The target is a bacterial lactoylglutathione lyase.

Target sequence: MKLEHVAIWTTDLERLKAYYTTYFLGVPNQKYTNPNTLFQSYFLTFGSGARLELMSKPEIPVNNNDTIDRQHLGIIHLAFGVPTKADVDQMALKLQTAGFKILRGPRITGDGYYEFETLDPDNNRIEVTTLA

Starting minibinder: SFMSALEQLKRIRELLEEDEDPESLRYTAAGAYAIYILEEGGGDSPKAKRLKKLVKKLKKAKDEKEIKKIVKQIKDLLDEIIKELEEAEQ

Computed backbone of the complex, before any changes:
């Protein structure tokens, strides 16, 4: 058994797909569209491991979970593993230079990782991490 | 590392060719600028300044014809930048 994918709703499918393809090297499949419900999706591949499914549909309710100041129960973040500490640093600099906020780090965590935290365009928490 | 600046810029050049969504194009173009100025070491060159201006114009553009024109200019500039970086590696 493996975790095959994780799915997230978005209000702007093409924007979120561009974020992950540009900055996280995600490889998208062909967009799926259900013409009856107007559901649309992409699956993104990141080398090996689980895929990320991006989904949109009219009238999906907004999420009231505060991903910045007060986290709630549930799925908290996505974590992307990179080979080296230098890769973590370069990712943080790339995102920051492109105008994305770095919430915390890069830093060594208490459980022995070197990582930083950011938000995607929909305020989903993202970690970029490697072993320290 | 997992990808050089040159490899990333070549990939972004292909993404800009395939994409037609205005917001997607803005995010992708901003990535090209960030990668290039980090490789160059500060963004003070004429090409870095031109790319910054084009990316800023793309963020403000609302008309589809204007967006396509700016994206073409960005793609042409990226072709020059990619050639420059390939020559520097030789």
């Amino acid at each position: 058994m493996k975790l095959e994918h994780v799915a997230i709703w978005t209000t702007d499918l093409e924007r979120l797909k561009a974020y992950y393809t540009t900055y996280f090297l995600g490889v998208p499949n062909q967009k799926y569209t259900n013409p009856n419900t107007l559901f649309q999706s992409y699956f993104l591949t990141f080398g090996s491991g689980a895929r990320l499914e991006l989904m949109s549909k009219p009238e999906i309710p907004v999420n009231n979970n505060d991903t910045i100041d007060r986290q709630h129960l549930g799925i908290i973040h996505l974590a992307f593993g990179v080979p080296t500490k230098a890769d973590v640093d370069q990712m943080a600099l790339k995102l920051q230079t492109a105008g994305f906020k770095i919430l915390r780090g890069p830093r060594i965590t208490g459980d022995g990782y070197y990582e930083f935290e950011t938000l995607d365009p929909d305020n989903n928490r993202i970690e970029v991490t490697t072993l320290a | 590392s997992f990808m050089s600046a040159l490899e990333q810029l070549k990939r972004i050049r292909e993404l800009l060719e395939e994409d037609e969504d205005p917001e997607s194009l803005r995010y992708t173009a901003a990535g090209a600028y960030a990668i290039y100025i980090l490789e160059e070491g500060g963004g003070d060159s004429p090409k870095a300044k031109r790319l910054k201006k084009l990316v800023k114009k793309l963020k403000k553009a609302k008309d589809e014809k204007e967006i396509k024109k700016i994206v073409k200019q960005i793609k042409d500039l990226l072709d020059e930048i990619i050639k420059e970086l390939e020559e520097a590696e030789q």

All structures and binding changes here are computed rather than measured, reflecting how a prediction model judges each variant's interface.

The first variant changes the binder's phenylalanine 2 to methionine, alanine 30 to leucine, alanine 34 to threonine and leucine 38 to tyrosine, and it ranks worse than the starting design, which remains the reference. In the binder's N-terminal loop, Phe2 lies against the target's Leu25, Val82, Pro83, Asp87 and Met91, while methionine loses Leu25, Pro83 and a backbone hydrogen bond to Asp87. On the binder's second helix, Thr34 trades the target's Ala98 for Lys94, and Tyr27 loses its backbone hydrogen bond to the target's Tyr23. The larger side chains may be displacing this helix.

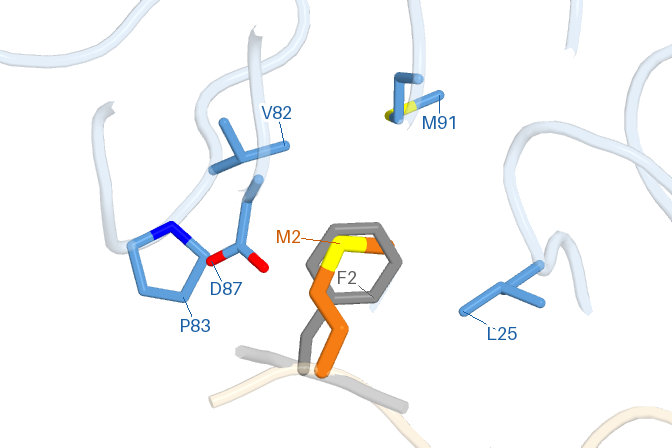
Phenylalanine 2 to methionine near the target's Leu25, Val82, Pro83, Asp87 and Met91, with the old side chain gray, the new one orange and target residues blue. The close-ups each come from a single predicted structure, whose polar contacts are dashed; the discussion ignores those that don't recur across predictions.

Replacing arginine 11 with lysine, aspartate 21 with asparagine, tyrosine 27 with tryptophan and alanine 30 with leucine is predicted to weaken binding. In the binder's first helix, Arg11 hydrogen bonds to the backbone of the target's Thr21 and Gly26, whereas lysine, despite its matching charge, finds no lasting partner. The binder's Tyr27 nestles among the target's Arg15, Tyr19, Phe100 and Pro121, and tryptophan retains only Arg15 and Phe100. Either loss could contribute.

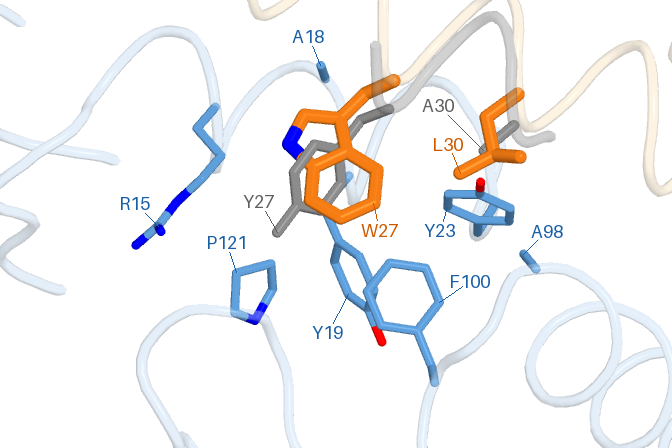
Tyrosine 27 to tryptophan and alanine 30 to leucine, with the target's Arg15, Tyr19, Tyr23, Ala98, Phe100 and Pro121.

Serine 24 to alanine, on its own, outperforms the reference in silico and is carried forward. Both side chains rest against the target's Glu14, so the contacts do not explain the gain. Alanine favors a helix more than serine does and may steady the beginning of the binder's second helix.

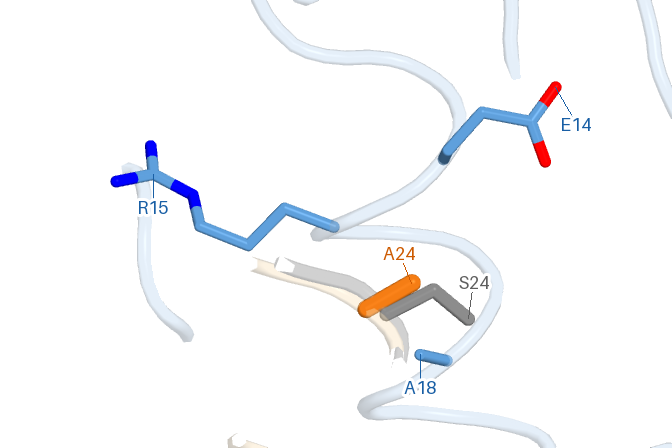
Serine 24 to alanine beside the target's Glu14, Arg15 and Ala18.

The next variant takes phenylalanine 2 to arginine, methionine 3 to asparagine, leucine 15 to phenylalanine and alanine 30 to phenylalanine, and it ranks worse. Arg2 only grazes the target's Leu25 and leaves Val82 and Asp87, suggesting that a charged group suits this largely hydrophobic patch poorly. The binder's Phe15 newly reaches the target's Pro28, but Phe30 makes no more contact than alanine does.

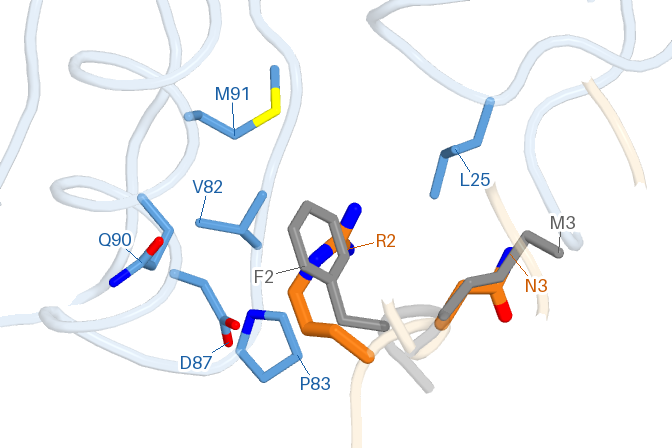
Phenylalanine 2 to arginine and methionine 3 to asparagine near the target's Leu25, Val82, Asp87 and Met91.

With alanine 24 to asparagine, glycine 31 to aspartate and leucine 38 to alanine, the design ranks far worse, and no reliable bound arrangement emerges. In the reference, the backbone of the binder's Gly31 hydrogen bonds to the target's Tyr23, an approach that probably leaves little room for aspartate. Ala38 would also be too short to fill leucine's place against the target's Leu93 and Lys94. The replacements' separate effects remain unknown.

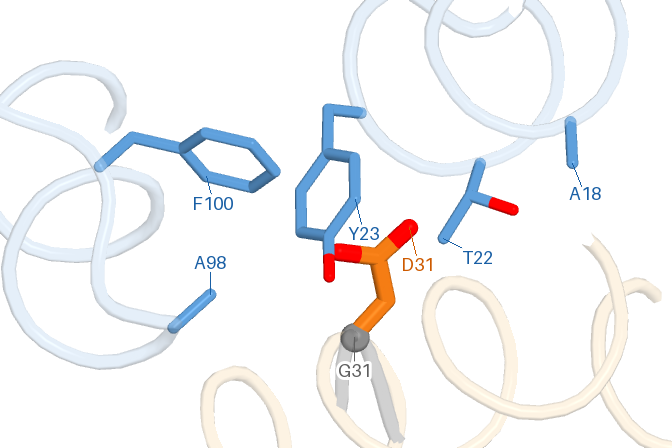
Glycine 31 to aspartate, laid onto the earlier design's pose, with the target's Thr22, Tyr23, Ala98 and Phe100.

Methionine 3 to lysine, alanine 24 to leucine and isoleucine 35 to valine together are predicted to impair binding severely. Lys3 and Val35 keep their target partners, Leu25 and Lys94, and Leu24 adds the target's Ala18 to Glu14. However, the binder's Asp21 leaves the target's Glu14, and Arg11 loses its bond to the target's Thr21. The bulk at position 24 may be wedging the surfaces apart.

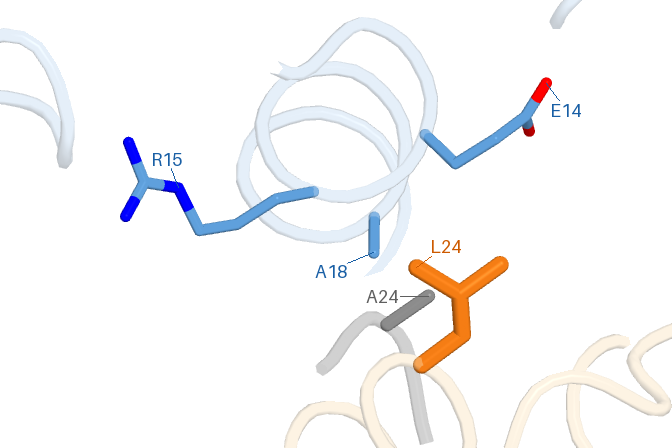
Alanine 24 to leucine beside the target's Glu14, Arg15 and Ala18.

A variant combining phenylalanine 2 to leucine, methionine 3 to glutamate, glutamate 23 to threonine and isoleucine 37 to valine ranks about level with the reference and is not adopted. Leu2 keeps the target's Leu25 and exchanges Val82 and Asp87 for Pro83. Glu3, Thr23 and Val37 still meet the target's Leu25, Arg15 and Thr97, respectively, so these positions appear fairly tolerant.

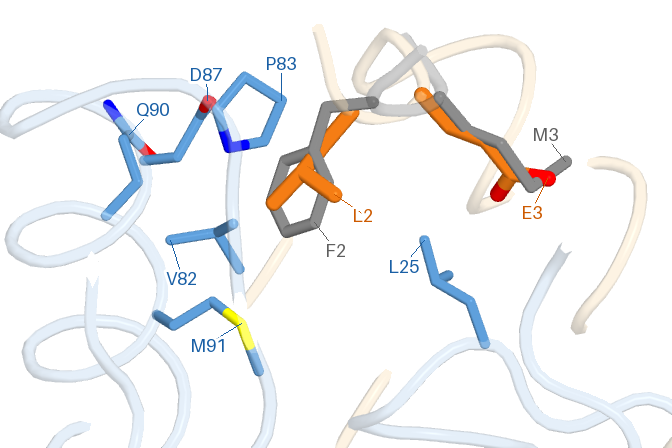
Phenylalanine 2 to leucine and methionine 3 to glutamate near the target's Leu25, Val82, Pro83 and Asp87.

Alanine 34 to leucine, the sole replacement in the next variant, underperforms badly in silico, and the binder can no longer be placed with confidence. Alanine's methyl group fits against Lys94, Thr97 and Ala98 on a target helix. The helices probably pack too closely here to admit leucine, which is consistent with the earlier result for the variant containing Thr34.

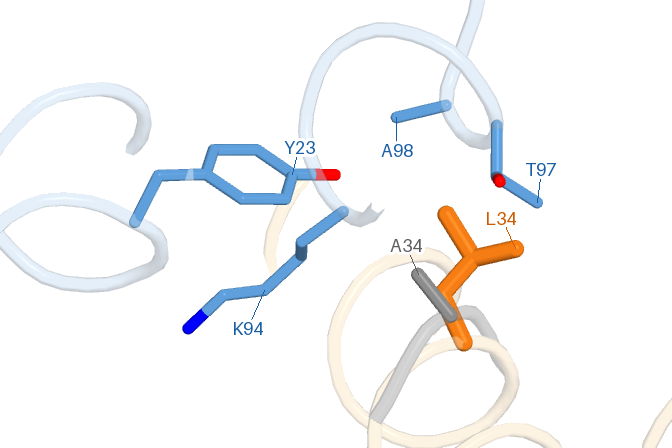
Alanine 34 to leucine among the target's Tyr23, Lys94, Thr97 and Ala98.

Changing arginine 11 to leucine, tyrosine 27 to tryptophan and alanine 30 to tryptophan is predicted to weaken binding greatly. Leucine's side chain cannot hydrogen bond, and it merely brushes the target's Thr21. Trp27 loses the target's Tyr19 and the backbone bond to Tyr23. Trp30 does gain a hydrogen bond to the backbone of the target's Ala98, evidently without making up the deficit.

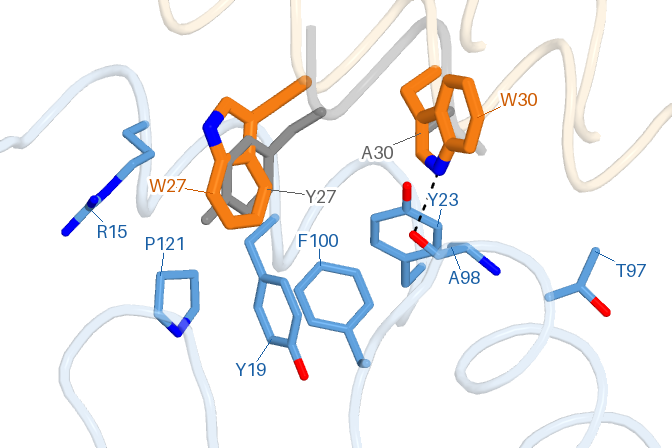
Tyrosine 27 to tryptophan and alanine 30 to tryptophan, with the target's Arg15, Tyr19, Tyr23, Ala98 and Phe100.

Tyrosine 27 to aspartate, tyrosine 33 to phenylalanine and alanine 34 to threonine give a variant that ranks much worse. Asp27 forms a salt bridge with the target's Arg15 but abandons Tyr19, Phe100 and Pro121, and neither it nor the binder's Gly31 bonds to the target's Tyr23. A charge pair seems a poor substitute for filling this hydrophobic pocket, although crowding by Thr34 may share the blame.

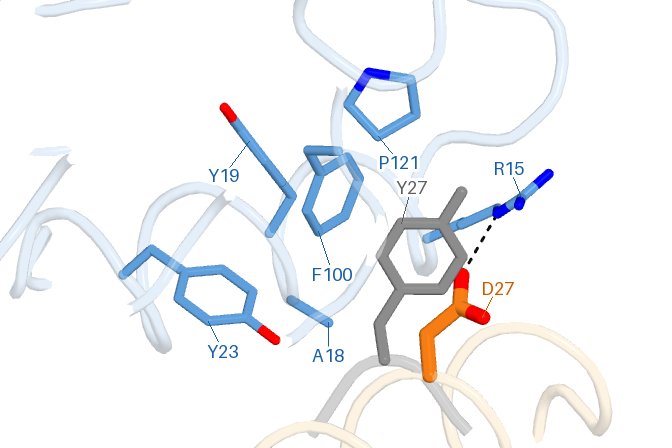
Tyrosine 27 to aspartate among the target's Arg15, Tyr19, Tyr23, Phe100 and Pro121.

Phenylalanine 2 to tyrosine alone leaves predicted binding essentially unchanged, and the reference stands. Like leucine, tyrosine touches the target's Leu25 and Pro83 in place of Leu25, Val82 and Asp87. The patch apparently accepts more than one arrangement of a bulky, uncharged side chain.

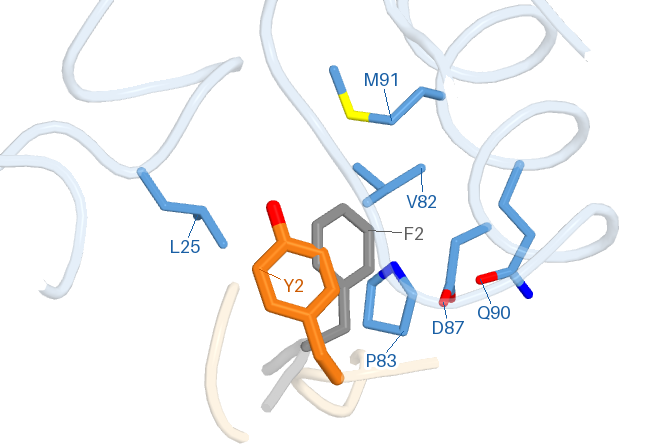
Phenylalanine 2 to tyrosine near the target's Leu25, Val82, Pro83 and Asp87.

Shortening glutamate 23 to aspartate makes no appreciable difference to the ranking, so glutamate stays. Both acids lie against the target's Arg15. Since the variant with threonine here also ranks level, neither length nor negative charge looks essential.

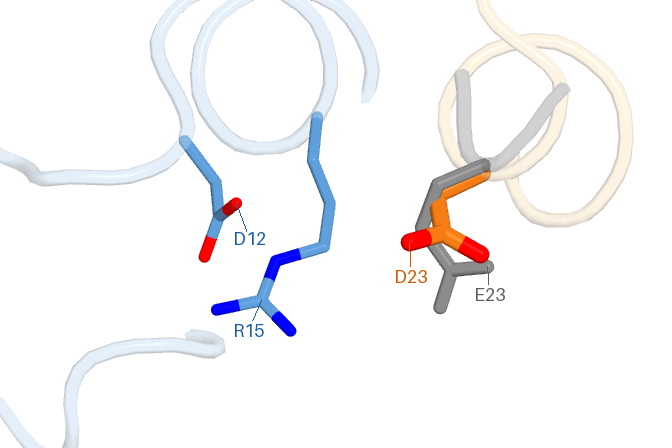
Glutamate 23 to aspartate beside the target's Asp12 and Arg15.

The combination of arginine 11 to tyrosine, glutamate 23 to aspartate, tyrosine 27 to tryptophan and threonine 28 to methionine underperforms by a wide margin in silico. This time Trp27 preserves all of tyrosine's contacts, so lost pocket contacts cannot be the general explanation for tryptophan variants. Tyr11 bonds to the backbone of the target's Gly26 but not Thr21, Met28 loses threonine's hydrogen bond to the target's Thr22, and Asp23 now sits near the target's like-charged Asp12. These small costs may add up.

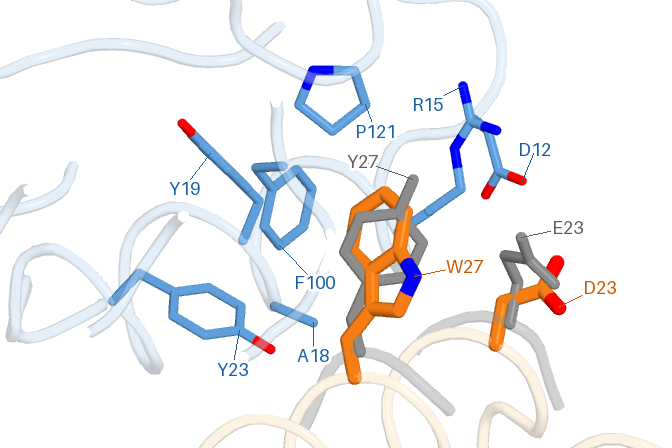
Tyrosine 27 to tryptophan and glutamate 23 to aspartate, with the target's Asp12, Arg15, Tyr19, Tyr23 and Phe100.

Changing the binder's glutamate 14 to lysine, aspartate 21 to serine, alanine 24 to serine and lysine 75 to isoleucine is predicted to impair binding. Binder positions 14 and 75 have no persistent target contact before or after. Ser21 removes an acid from beside the target's Asp12, which ought to help, while the binder's Leu15 slips off the target's Thr21. Ser24 undoes the earlier gain from alanine, making it the likeliest cause.

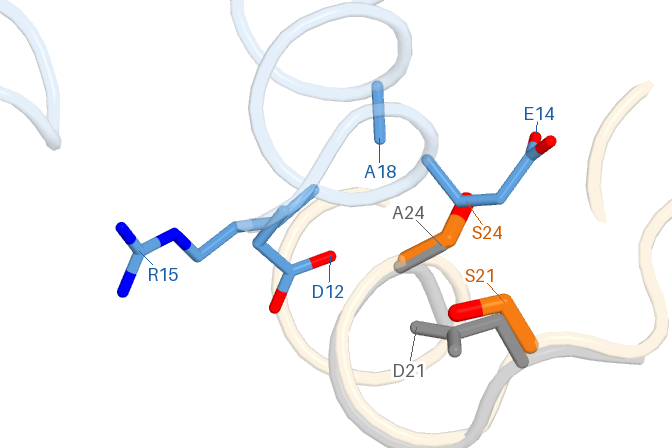
Aspartate 21 to serine and alanine 24 to serine near the target's Asp12, Glu14, Arg15 and Ala18.

Tyrosine 27 to isoleucine, isoleucine 35 to valine and glutamate 40 to lysine together rank better, and this variant becomes the reference. Ile27 loses the target's Phe100 but keeps Arg15, Tyr19, Pro121 and the backbone bond to Tyr23, and it adds packing against Ala18 and Tyr23. The binder's Ala30 and Tyr33 also settle onto the target's Ala98 and Thr97. Val35 only skims the target's Lys94, and position 40 stays out of contact. A compact hydrophobe at 27 may let the helix seat more closely, though its effect is not isolated.

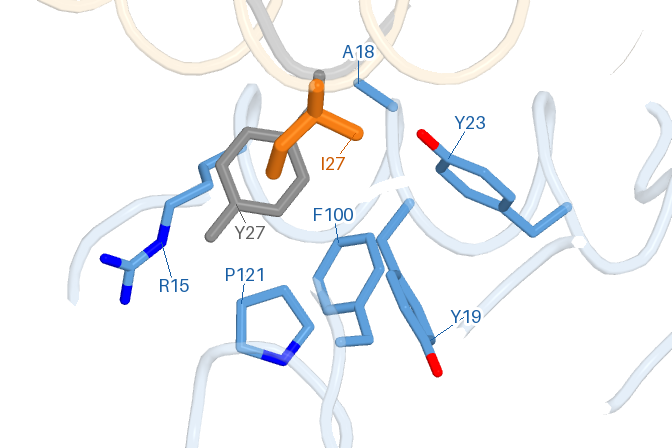
Tyrosine 27 to isoleucine among the target's Arg15, Ala18, Tyr19, Tyr23, Phe100 and Pro121.

Arginine 11 to histidine, aspartate 21 to serine, threonine 28 to isoleucine and alanine 30 to aspartate are predicted to strengthen binding, and all are carried forward. His11 gives up the target's Gly26 and Leu25 but retains the backbone bond to Thr21, which lysine, leucine and tyrosine fail to make. Ser21 again removes the likely repulsion with the target's Asp12, Ile28 packs against the target's Ala18 where threonine had come to make only glancing contact, and Asp30 stays on the target's Ala98. Elsewhere, the binder's Asp19 forms a salt bridge with the target's Lys17, and Ile27 reaches the target's Phe100. The credit belongs to the combination.

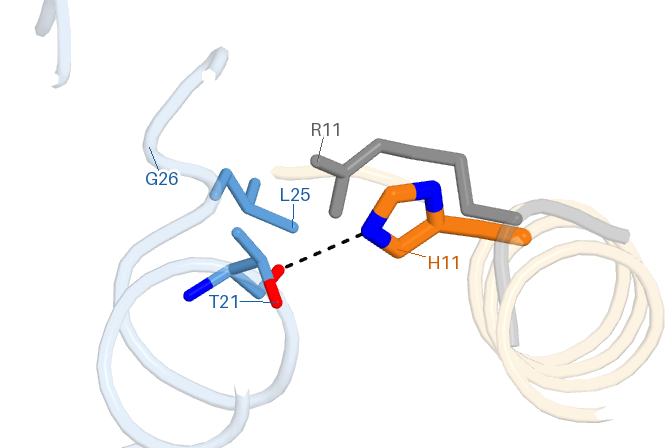
Arginine 11 to histidine beside the target's Thr21, Leu25 and Gly26.

Methionine 3 to glutamate, leucine 15 to arginine, isoleucine 37 to valine and leucine 38 to methionine yield a variant that ranks far worse. Arg15 on the binder hydrogen bonds to the target's Thr21 and Thr22, where leucine simply packs, but the binder's His11 and Ile12 lose their hold on those same threonines. Glu3 leaves the target's Leu25, while Met38 adds the target's Gln90. Because Glu3 and Val37 were tolerated in an earlier variant, suspicion falls mainly on arginine disturbing the first helix, though Met38 cannot be excluded.

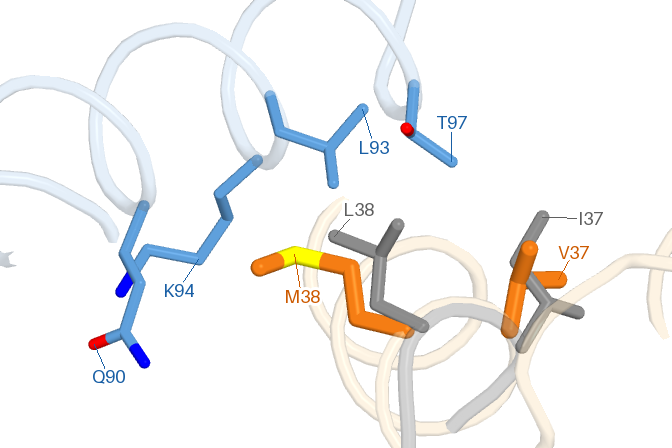
Leucine 38 to methionine and isoleucine 37 to valine beside the target's Gln90, Leu93, Lys94 and Thr97.

The best design overall ranks far better than the start and has a confidently predicted interface. It carries His11, Ser21, Ala24, Ile27, Ile28, Asp30, Val35 and Lys40.

Final sequence: SFMSALEQLKHIRELLEEDESPEALRIIADGAYAVYILEKGGGDSPKAKRLKKLVKKLKKAKDEKEIKKIVKQIKDLLDEIIKELEEAEQ

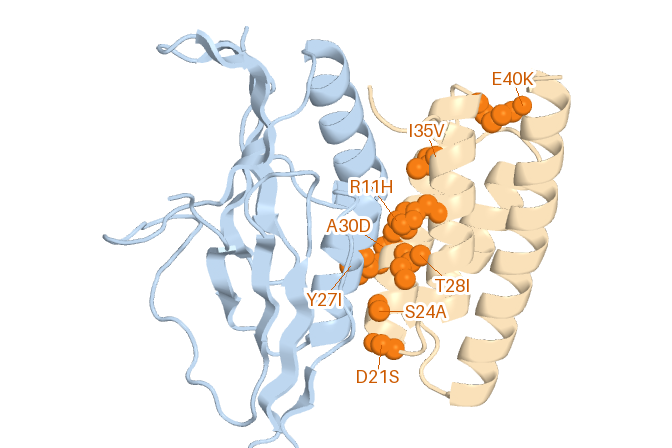
The whole final complex, with the target pale blue, the binder pale orange and side chains that differ from the start as orange spheres.

For this target, the predictions favor a closely seated second helix with small residues at its tightest points: alanine at 24 against the target's Glu14, glycine at 31 beside Tyr23, and alanine at 34 against Lys94, Thr97 and Ala98. Single replacements support both alanines, while the case for glycine is indirect. Between them, the best design places compact hydrophobes, Ile27 in the pocket around the target's Tyr19, Tyr23 and Phe100, and Ile28 on the target's Ala18. Farther along, the binder's Leu38 covers the target's Leu93 and Lys94.

On the first helix, the predictions favor a side chain at 11 that hydrogen bonds to the backbone of the target's Thr21, with hydrophobes at 12 and 15 against the target's Thr21 and Thr22. Binder position 2 suits a bulky, uncharged residue, position 21 may benefit from being neutral near the target's Asp12, and position 23 is permissive.

The clearest thing to avoid is added bulk at binder position 34, and probably at 24 and 31. Tryptophan or aspartate at 27, large hydrophobes at 30 and arginine at 2 or 15 appear only in lower-ranking combinations. A new hydrogen bond or salt bridge is not expected to improve binding when it comes at the cost of the surrounding fit.